Redesigning a minibinder for a Prunus RING-type E3 ubiquitin transferase

The target is a RING-type E3 ubiquitin transferase from Prunus, possibly a single domain of it.

Target sequence: MEACIKIEVIVDDVAEDDEVQPAFVPASKSAIEKLERVRVETAGVCCSVCIAEIAVGSEGRGLPCSHIYHEACIVEWLEKSHFCPLCRFSLPA

Starting binder sequence: QRIRRSFYFPMSASPRKILRFLARELPPLSFIIEKNMKKIHSKKDFLDFLKKFSRLHPEVRVEIQ

Modelled complex:
């Protein structure tokens, strides 16, 4: 009767050196200002920062890796980390 | 090589405690987890969040057993 929640985390193999995380470094202001404007034309495009759809017909921001986000969401993220939230593509810091 | 770590929580466990645990185990995603934690007011919200989160961040897999 009692259910359990199993959560699996899949990460790339990390040697015993335990460089667990890189320092969080913001993206440069110019990199943030130069983000591509992308109009979302199909349903189902989700911003992985706020875990919500980007409305069809609205404008998002695209990174060079082609992942798309709400402008406010990705700007807030990039002010803390210069990596794409999804694939870790590195923007200029 | 990919490494898989598994964690098990009873359905009675606090959603906020589980999410804080995940934020500690997944530093790259901690901001996203904490940002969305404020939207979770019930177990249903929590389970709906986990489903969407795992779909968008496939390095985290969630199963109800």
């Amino acid at each position: 009767m009692e259910a359990c929640i199993k959560i699996e985390v899949i990460v790339d193999d990390v040697a015993e050196d335990d460089e667990v995380q890189p320092a969080f470094v913001p993206a440069s202001k110019s990199a943030i200002e130069k983000l591509e404007r992308v109009r979302v034309e199909t349903a189902g495009v989700c911003c992985s920062v706020c875990i919500a759809e980007i409305a069809v017909g609205s404008e998002g921001r695209g990174l060079p890796c082609s992942h798309i986000y709400h402008e406010a969401c990705i700007v807030e993220w990039l002010e803390k980390s210069h990596f794409c939230p999804l694939c870790r593509f590195s923007l200029p810091a | 090589q990919r490494i898989r770590r598994s964690f098990y929580f009873p359905m009675s466990a606090s959603p906020r405690k589980i999410l804080r645990f995940l934020a500690r185990e997944l530093p790259p995603l901690s901001f996203i987890i904490e940002k969305n934690m404020k939207k979770i007011h019930s177990k249903k919200d929590f389970l709906d969040f986990l489903k969407k989160f795992s779909r968008l961040h496939p390095e985290v897999r969630v199963e109800i057993q």

All structures and outcomes here are model predictions, and none comes from an experiment.

1. Q: I'm curious: is the binder with Leu56→Val/Val62→Ile predicted to hold the target more firmly than its parent, the starting design? A: No, about as firmly. In the binder's third helix, Val56 rests against target Cys46, Ser48 and Ile51, as leucine does. In its second strand, Ile62 packs against target Ile7, which valine only grazes. Binder Phe49 and Phe53 gain contact with target Ile51, and binder Val60 with target Val9, while binder Glu59 loses its salt bridge to target Arg88. These conservative hydrophobic swaps rearrange contacts without a clear benefit, so the parent stays.

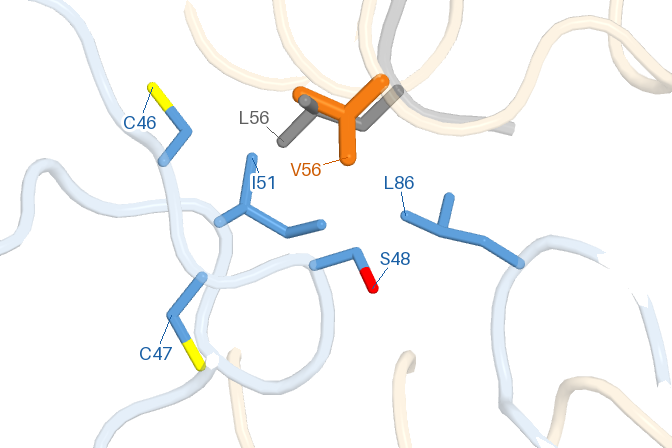
Binder Leu56→Val, with the old side chain in gray, the new one in orange, and target Cys46, Cys47, Ser48, Ile51 and Leu86 in blue. Here and below, any dashes link polar atoms that lie close in one sampled model; only those that persist from model to model count as bonds in the text.

2. Q: Does Glu63→Met undermine the parent's predicted binding? A: No, it keeps pace. Binder position 63, in the second strand, forms a backbone hydrogen bond with target Lys6. Methionine keeps that bond and lays its flexible side chain against the lysine, but the extra packing seems to add little. The edit is not carried forward.

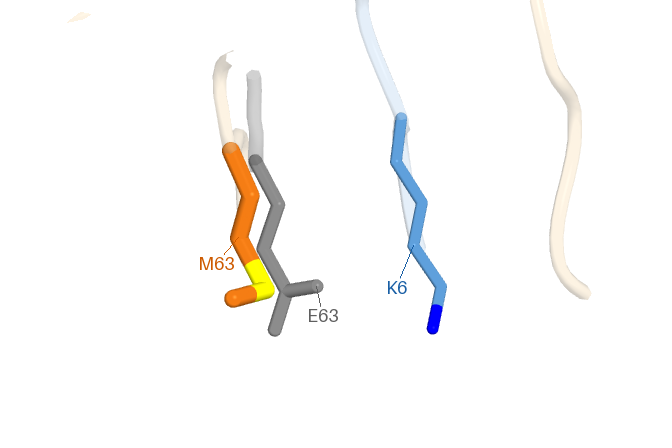
Binder Glu63→Met beside target Lys6.

3. Q: Suppose someone swaps in Lys39→Ser. Is that an upgrade for predicted binding? A: No, a downgrade. Lys39, in the binder's second helix, donates a hydrogen bond to the backbone of target Cys50. Serine is probably too short to span that gap, though the variant cannot be placed reliably on the target, so its contacts are unknown. Lys39 stays.

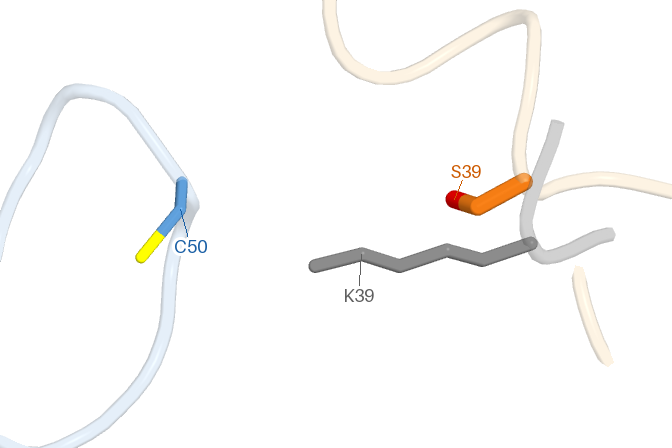
Binder Lys39→Ser with target Cys50.

4. Q: Is modelled binding preserved, improved or reduced following Glu63→Asp? A: Preserved. The shorter acid keeps the backbone hydrogen bond to target Lys6, which makes no direct use of the side chain. Elsewhere, binder Phe49 meets target Ile51, and the salt bridge from binder Glu59 to target Arg88 drops out. The parent is unchanged.

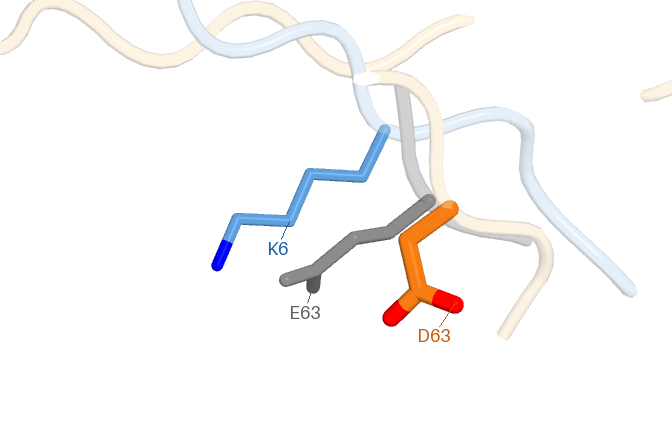
Binder Glu63→Asp next to target Lys6.

5. Q: Does the Glu63→Lys variant weaken or strengthen the predicted association? A: It does neither. Even with the charge reversed, the backbone bond to target Lys6 holds, and binder Phe49 again touches target Ile51. Acidic, hydrophobic and basic residues all fare alike at binder position 63, which suggests that its main chain does the work. The parent keeps Glu63.

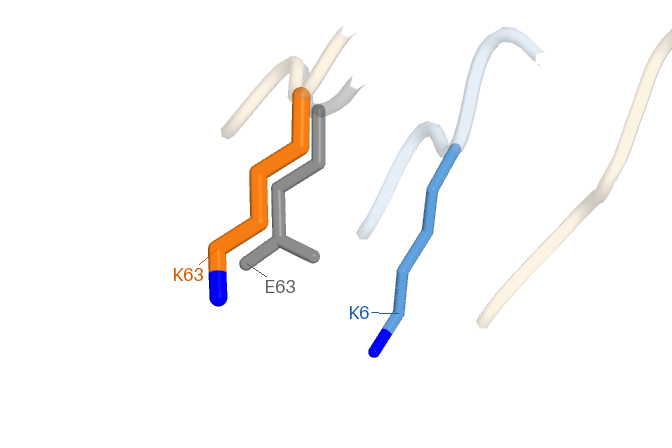
Binder Glu63→Lys alongside target Lys6.

6. Q: What is the verdict on Gln65→Arg: tighter, looser or the same predicted binding? A: About the same. The binder's last residue, at the end of the second strand, still pairs with the backbone of target Cys4. Glutamine packs against target Lys6, whereas arginine brings a like charge close to it, and binder Glu59 loses its bridge to target Arg88. Any repulsion appears mild, perhaps because a terminal side chain has room to move. The edit is set aside.

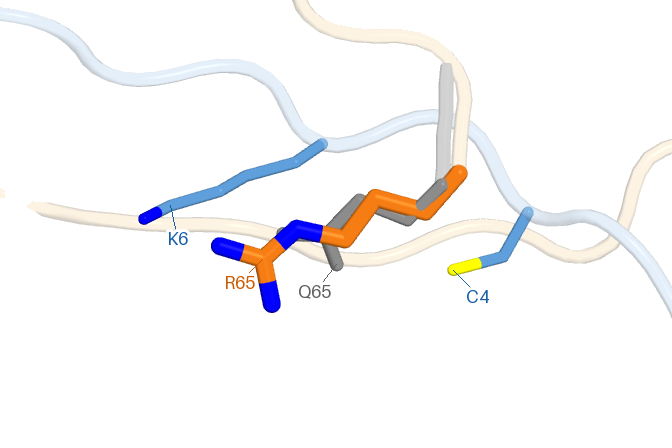
Binder Gln65→Arg with target Cys4 and Lys6.

7. Q: I'd appreciate your insight: does Ser6→Lys/Arg61→Lys leave the target more firmly bound in the model? A: No, just as firmly. In the binder's first strand, Ser6 hardly reaches the target, while lysine there lies against target Lys6 and Glu8, meeting both a like and an opposite charge. In the second strand, binder Lys61 keeps the backbone bond to target Glu8 but lacks arginine's packing against target Ile10. Binder Phe49 picks up target Ile51. These changes may offset each other or may each be minor, and the parent stands.

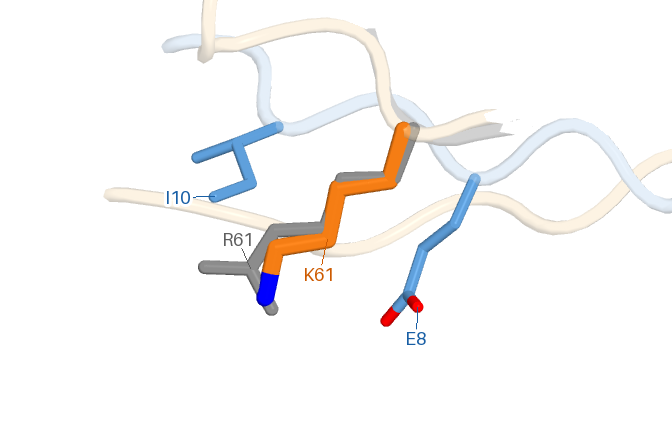
Binder Arg61→Lys near target Glu8 and Ile10.

8. Q: Does His57→Tyr undermine what the parent is predicted to do well? A: No, it builds on it. Binder His57, in the loop after the third helix, hydrogen-bonds to the backbone of target Ser48. Tyrosine keeps that bond, also bonds to the serine's side chain, and packs against target Ser48 and Leu86. A larger ring tipped with a hydroxyl plausibly suits this partly polar, partly hydrophobic patch. Binder Phe49 also meets target Ile51, but that contact appears in earlier trials without a gain. The Tyr57 design becomes the parent.

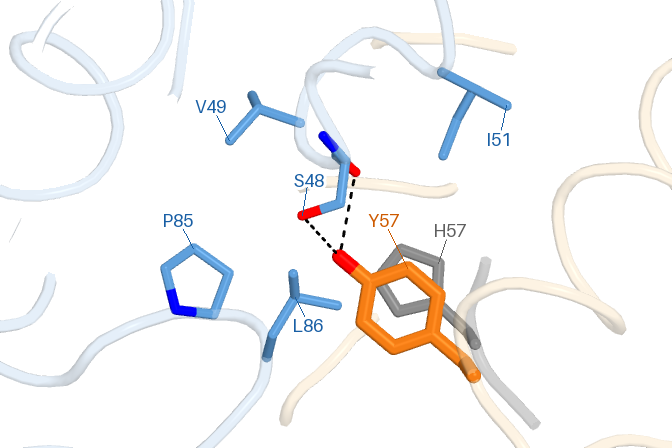
Binder His57→Tyr among target Ser48, Val49, Ile51, Pro85 and Leu86.

9. Q: Suppose this parent takes on Ile3→Arg/Leu56→Ile. Is an upgrade in binding expected? A: No, more of a wash. In the binder's first strand, Arg3 retains the backbone bond to target Val11 and the packing against target Asp13, and adds a salt bridge to that aspartate. Binder Ile56 touches target Ser48 and Ile51, as leucine does in this parent. Surface salt bridges often yield little because water competes for both charges, which may apply here. Neither edit is kept.

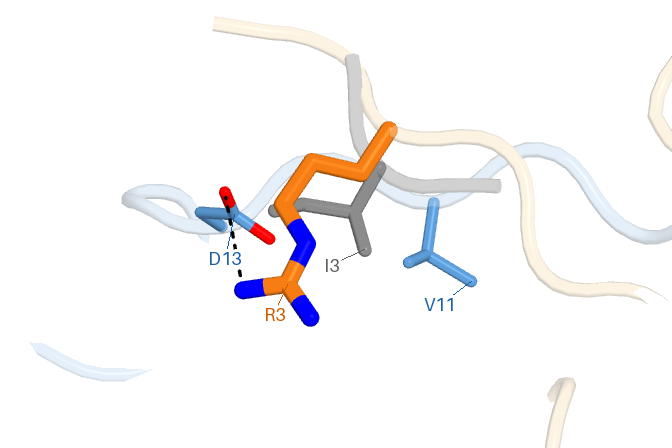
Binder Ile3→Arg beside target Val11 and Asp13.

10. Q: Following Arg4→His/Glu59→Ala, is computed binding preserved, improved or reduced? A: Preserved. Arg4, in the binder's first strand, forms a salt bridge with target Glu8. Histidine makes a hydrogen bond instead and leans on target Ile10. In the loop before the second strand, binder Ala59 keeps glutamate's backbone bond to target Ile10. Neither charge seems essential, and the parent remains as it is.

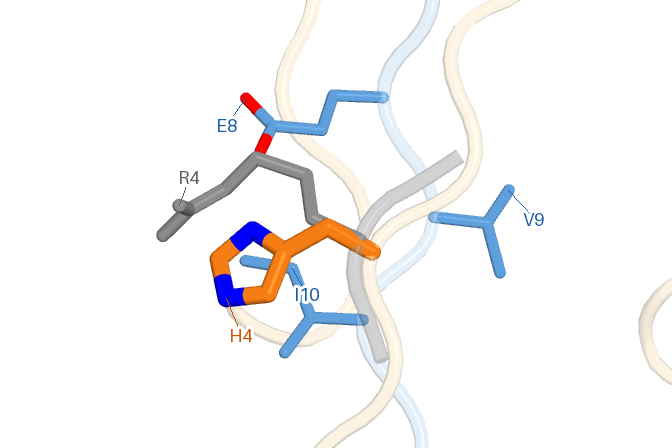
Binder Arg4→His with target Glu8, Val9 and Ile10.

11. Q: Is Glu59→Asn/Arg61→Lys predicted to weaken or strengthen the association? A: Neither. Binder positions 59 and 61 keep their backbone bonds to target Ile10 and Glu8, respectively, and the asparagine also packs against that isoleucine. Binder Leu56 gains contact with target Cys46, while binder Phe7 loses touch with target Val9. Backbone pairing again appears tolerant of polar substitutions. The edits are left behind.

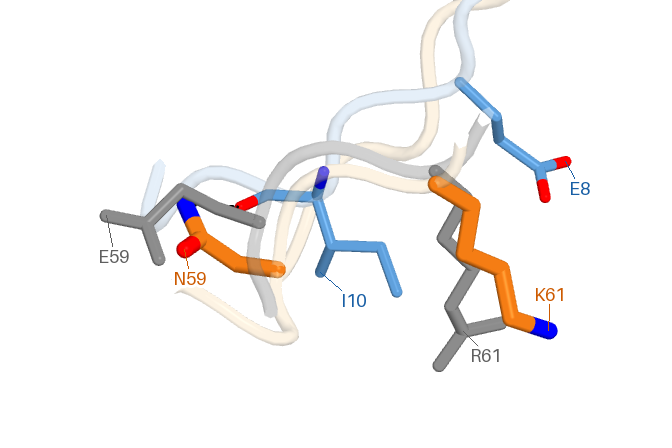
Binder Glu59→Asn/Arg61→Lys along target Glu8 and Ile10.

12. Q: Your verdict on Ile3→Tyr/Ser6→Trp: is modelled binding tighter, looser or the same? A: Looser. Binder Tyr3 keeps isoleucine's contacts with target Val11 and Asp13. In this parent, binder Ser6 hydrogen-bonds to target Glu8, and tryptophan trades that bond for packing against target Lys6 and Glu8. The lost bond or the aromatic bulk on the first strand could be responsible, although lysine at position 6 packs similarly without harm in trial 7. Neither edit can be blamed alone, and both are dropped.

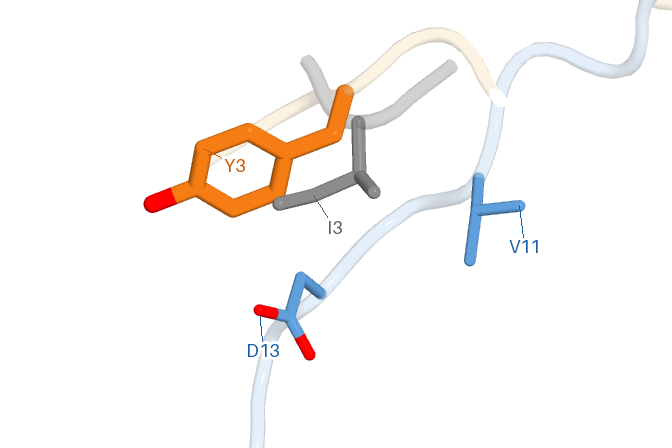
Binder Ile3→Tyr beside target Val11 and Asp13.

13. Q: I wonder, does Phe49→Tyr give a firmer predicted hold than the parent has? A: No, a less firm one. Either ring, projecting from the binder's third helix, packs against target Ile51. Binder Asn36 loses its contact with that isoleucine, and binder Gln1 gains packing against target Asp13. The contacts do not clearly explain the result, but the added hydroxyl may sit poorly in hydrophobic surroundings. Phe49 is retained.

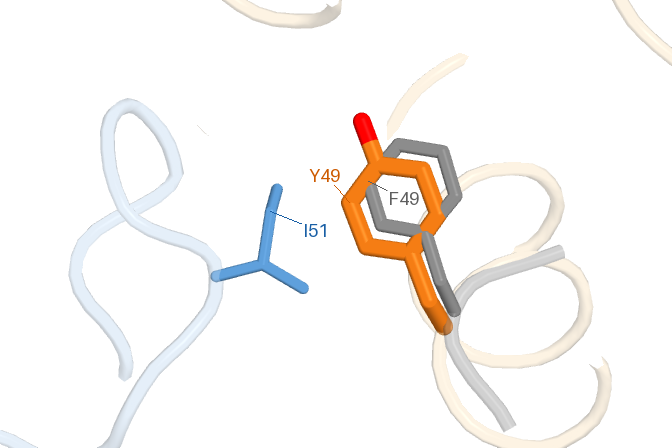
Binder Phe49→Tyr next to target Ile51.

14. Q: Does Lys51→Leu undermine the parent's modelled grip on the target? A: No, it keeps pace. Binder position 51 lies in the third helix, where neither lysine nor leucine makes lasting contact with the target. Added hydrophobicity presumably has nothing on the target to pack against. The edit is not adopted.

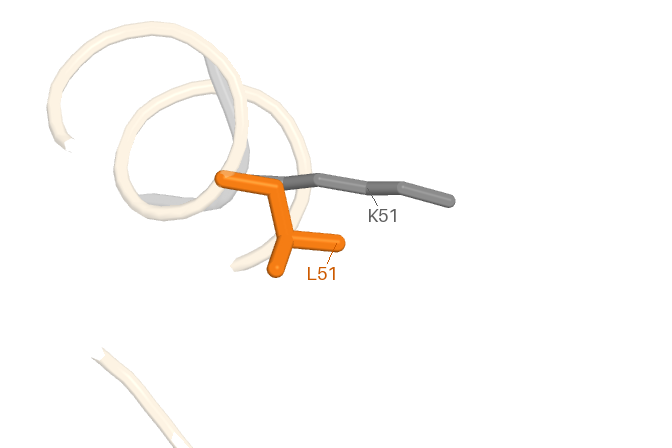
Binder Lys51→Leu, with no target residue near enough to be drawn.

15. Q: Suppose Phe9→Leu/Phe49→Asn goes in. Is that a predicted upgrade for binding? A: No, a large downgrade. In the binder's first strand, Leu9 keeps the backbone bond to target Ile5 but loses phenylalanine's packing against target Ile7. The small, polar Asn49 of the binder no longer settles against target Ile51. New contacts, from binder Met11 to target Cys4 and from binder Ser12 to target Glu2, do not compensate. Lost aromatic packing is a likely cause, though each edit's share is unknown. The parent keeps both phenylalanines.

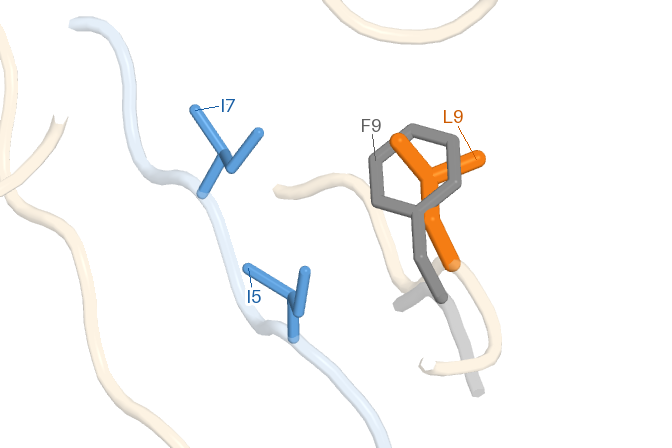
Binder Phe9→Leu with target Ile5 and Ile7.

16. Q: Is predicted binding preserved, improved or reduced after Asn36→Asp? A: Greatly reduced. Asn36, in the binder's second helix, hydrogen-bonds to the backbone of target Val49 and packs against target Cys50 and Ile51. Aspartate has nearly the same shape, but it is charged and lacks the amide's hydrogen-bond donor, so it would be a poor partner for a backbone carbonyl. This remains an inference, since the model finds no dependable arrangement for the variant complex. Asn36 stays.

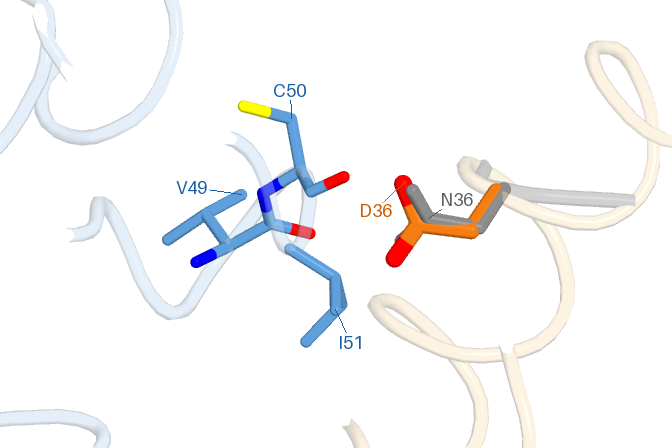
Binder Asn36→Asp with target Val49, Cys50 and Ile51.

17. Q: Does the Gln1→Pro/Pro28→Phe variant weaken or strengthen the computed association? A: It strengthens it greatly. Binder Pro1 keeps the backbone bond to target Asp13 and adds packing there. In the binder's second helix, Pro28 touches only target Pro22, whereas Phe28 nestles among target Ala23, Trp77, Phe83, Pro85 and Arg88. Binder Ile32 and Tyr57 now reach target Pro85, and binder Leu56 reaches target Cys46. Binder Leu22 and Asn36 lose their packing against target Ile7 and Ile51, respectively. An aromatic ring filling a largely hydrophobic pocket is a plausible explanation, but neither edit is tested alone. Both are carried forward.

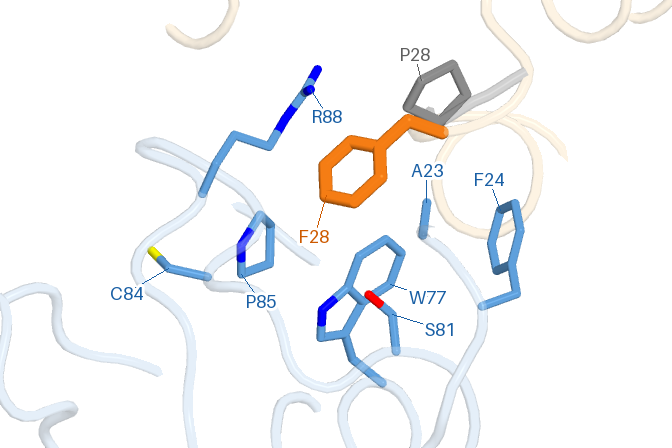
Binder Pro28→Phe among target Ala23, Phe24, Trp77, Ser81, Cys84, Pro85 and Arg88.

The best design overall carries Gln1→Pro/Pro28→Phe/His57→Tyr. It is predicted to bind far better than the starting design, and its interface is modelled with confidence.

Final binder sequence: PRIRRSFYFPMSASPRKILRFLARELPFLSFIIEKNMKKIHSKKDFLDFLKKFSRLYPEVRVEIQ

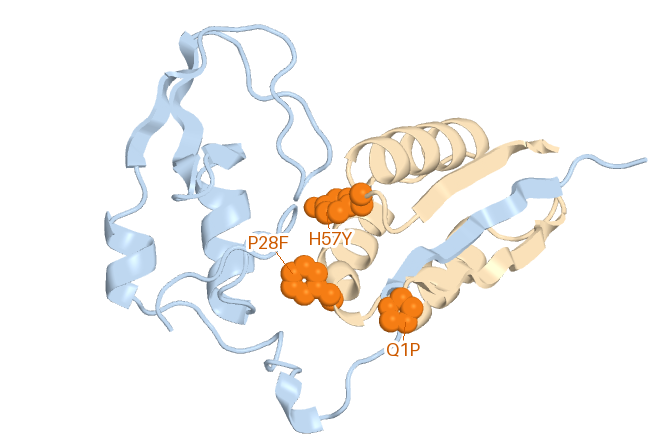
The whole final complex, with the target in pale blue, the binder in pale orange, and the side chains that differ from the start as orange spheres.

The predictions favor a binder that pairs a strand along each side of the target strand running from Cys4 to Asp12. Much of this pairing is through the backbone, and binder positions 59, 61, 63 and 65 accept the substitutions tried with little change. Hydrophobic side chains accompany it: binder Phe7, Phe9 and Met11 cover target Val9, Ile7 and Ile5.

On the target's cysteine-bearing loops and the neighboring helix, the predictions favor more specific chemistry. Binder Asn36 and Lys39 supply hydrogen-bond donors to the backbone of target Val49 and Cys50. Binder Tyr57 offers a ring and a hydroxyl near target Ser48 and Leu86, and binder Phe49 sets a nonpolar ring against target Ile51. The best design also surrounds target Trp77 with binder Phe28, Phe31 and Ile32, though Phe28 is only assessed together with Pro1.

The predictions argue against aspartate at binder position 36, serine at 39 and tyrosine at 49. They also disfavor removing the rings at 9 and 49 together, or adding bulky aromatics at 3 and 6 together. Rearranging charges along the paired strands brings no predicted gain in these trials.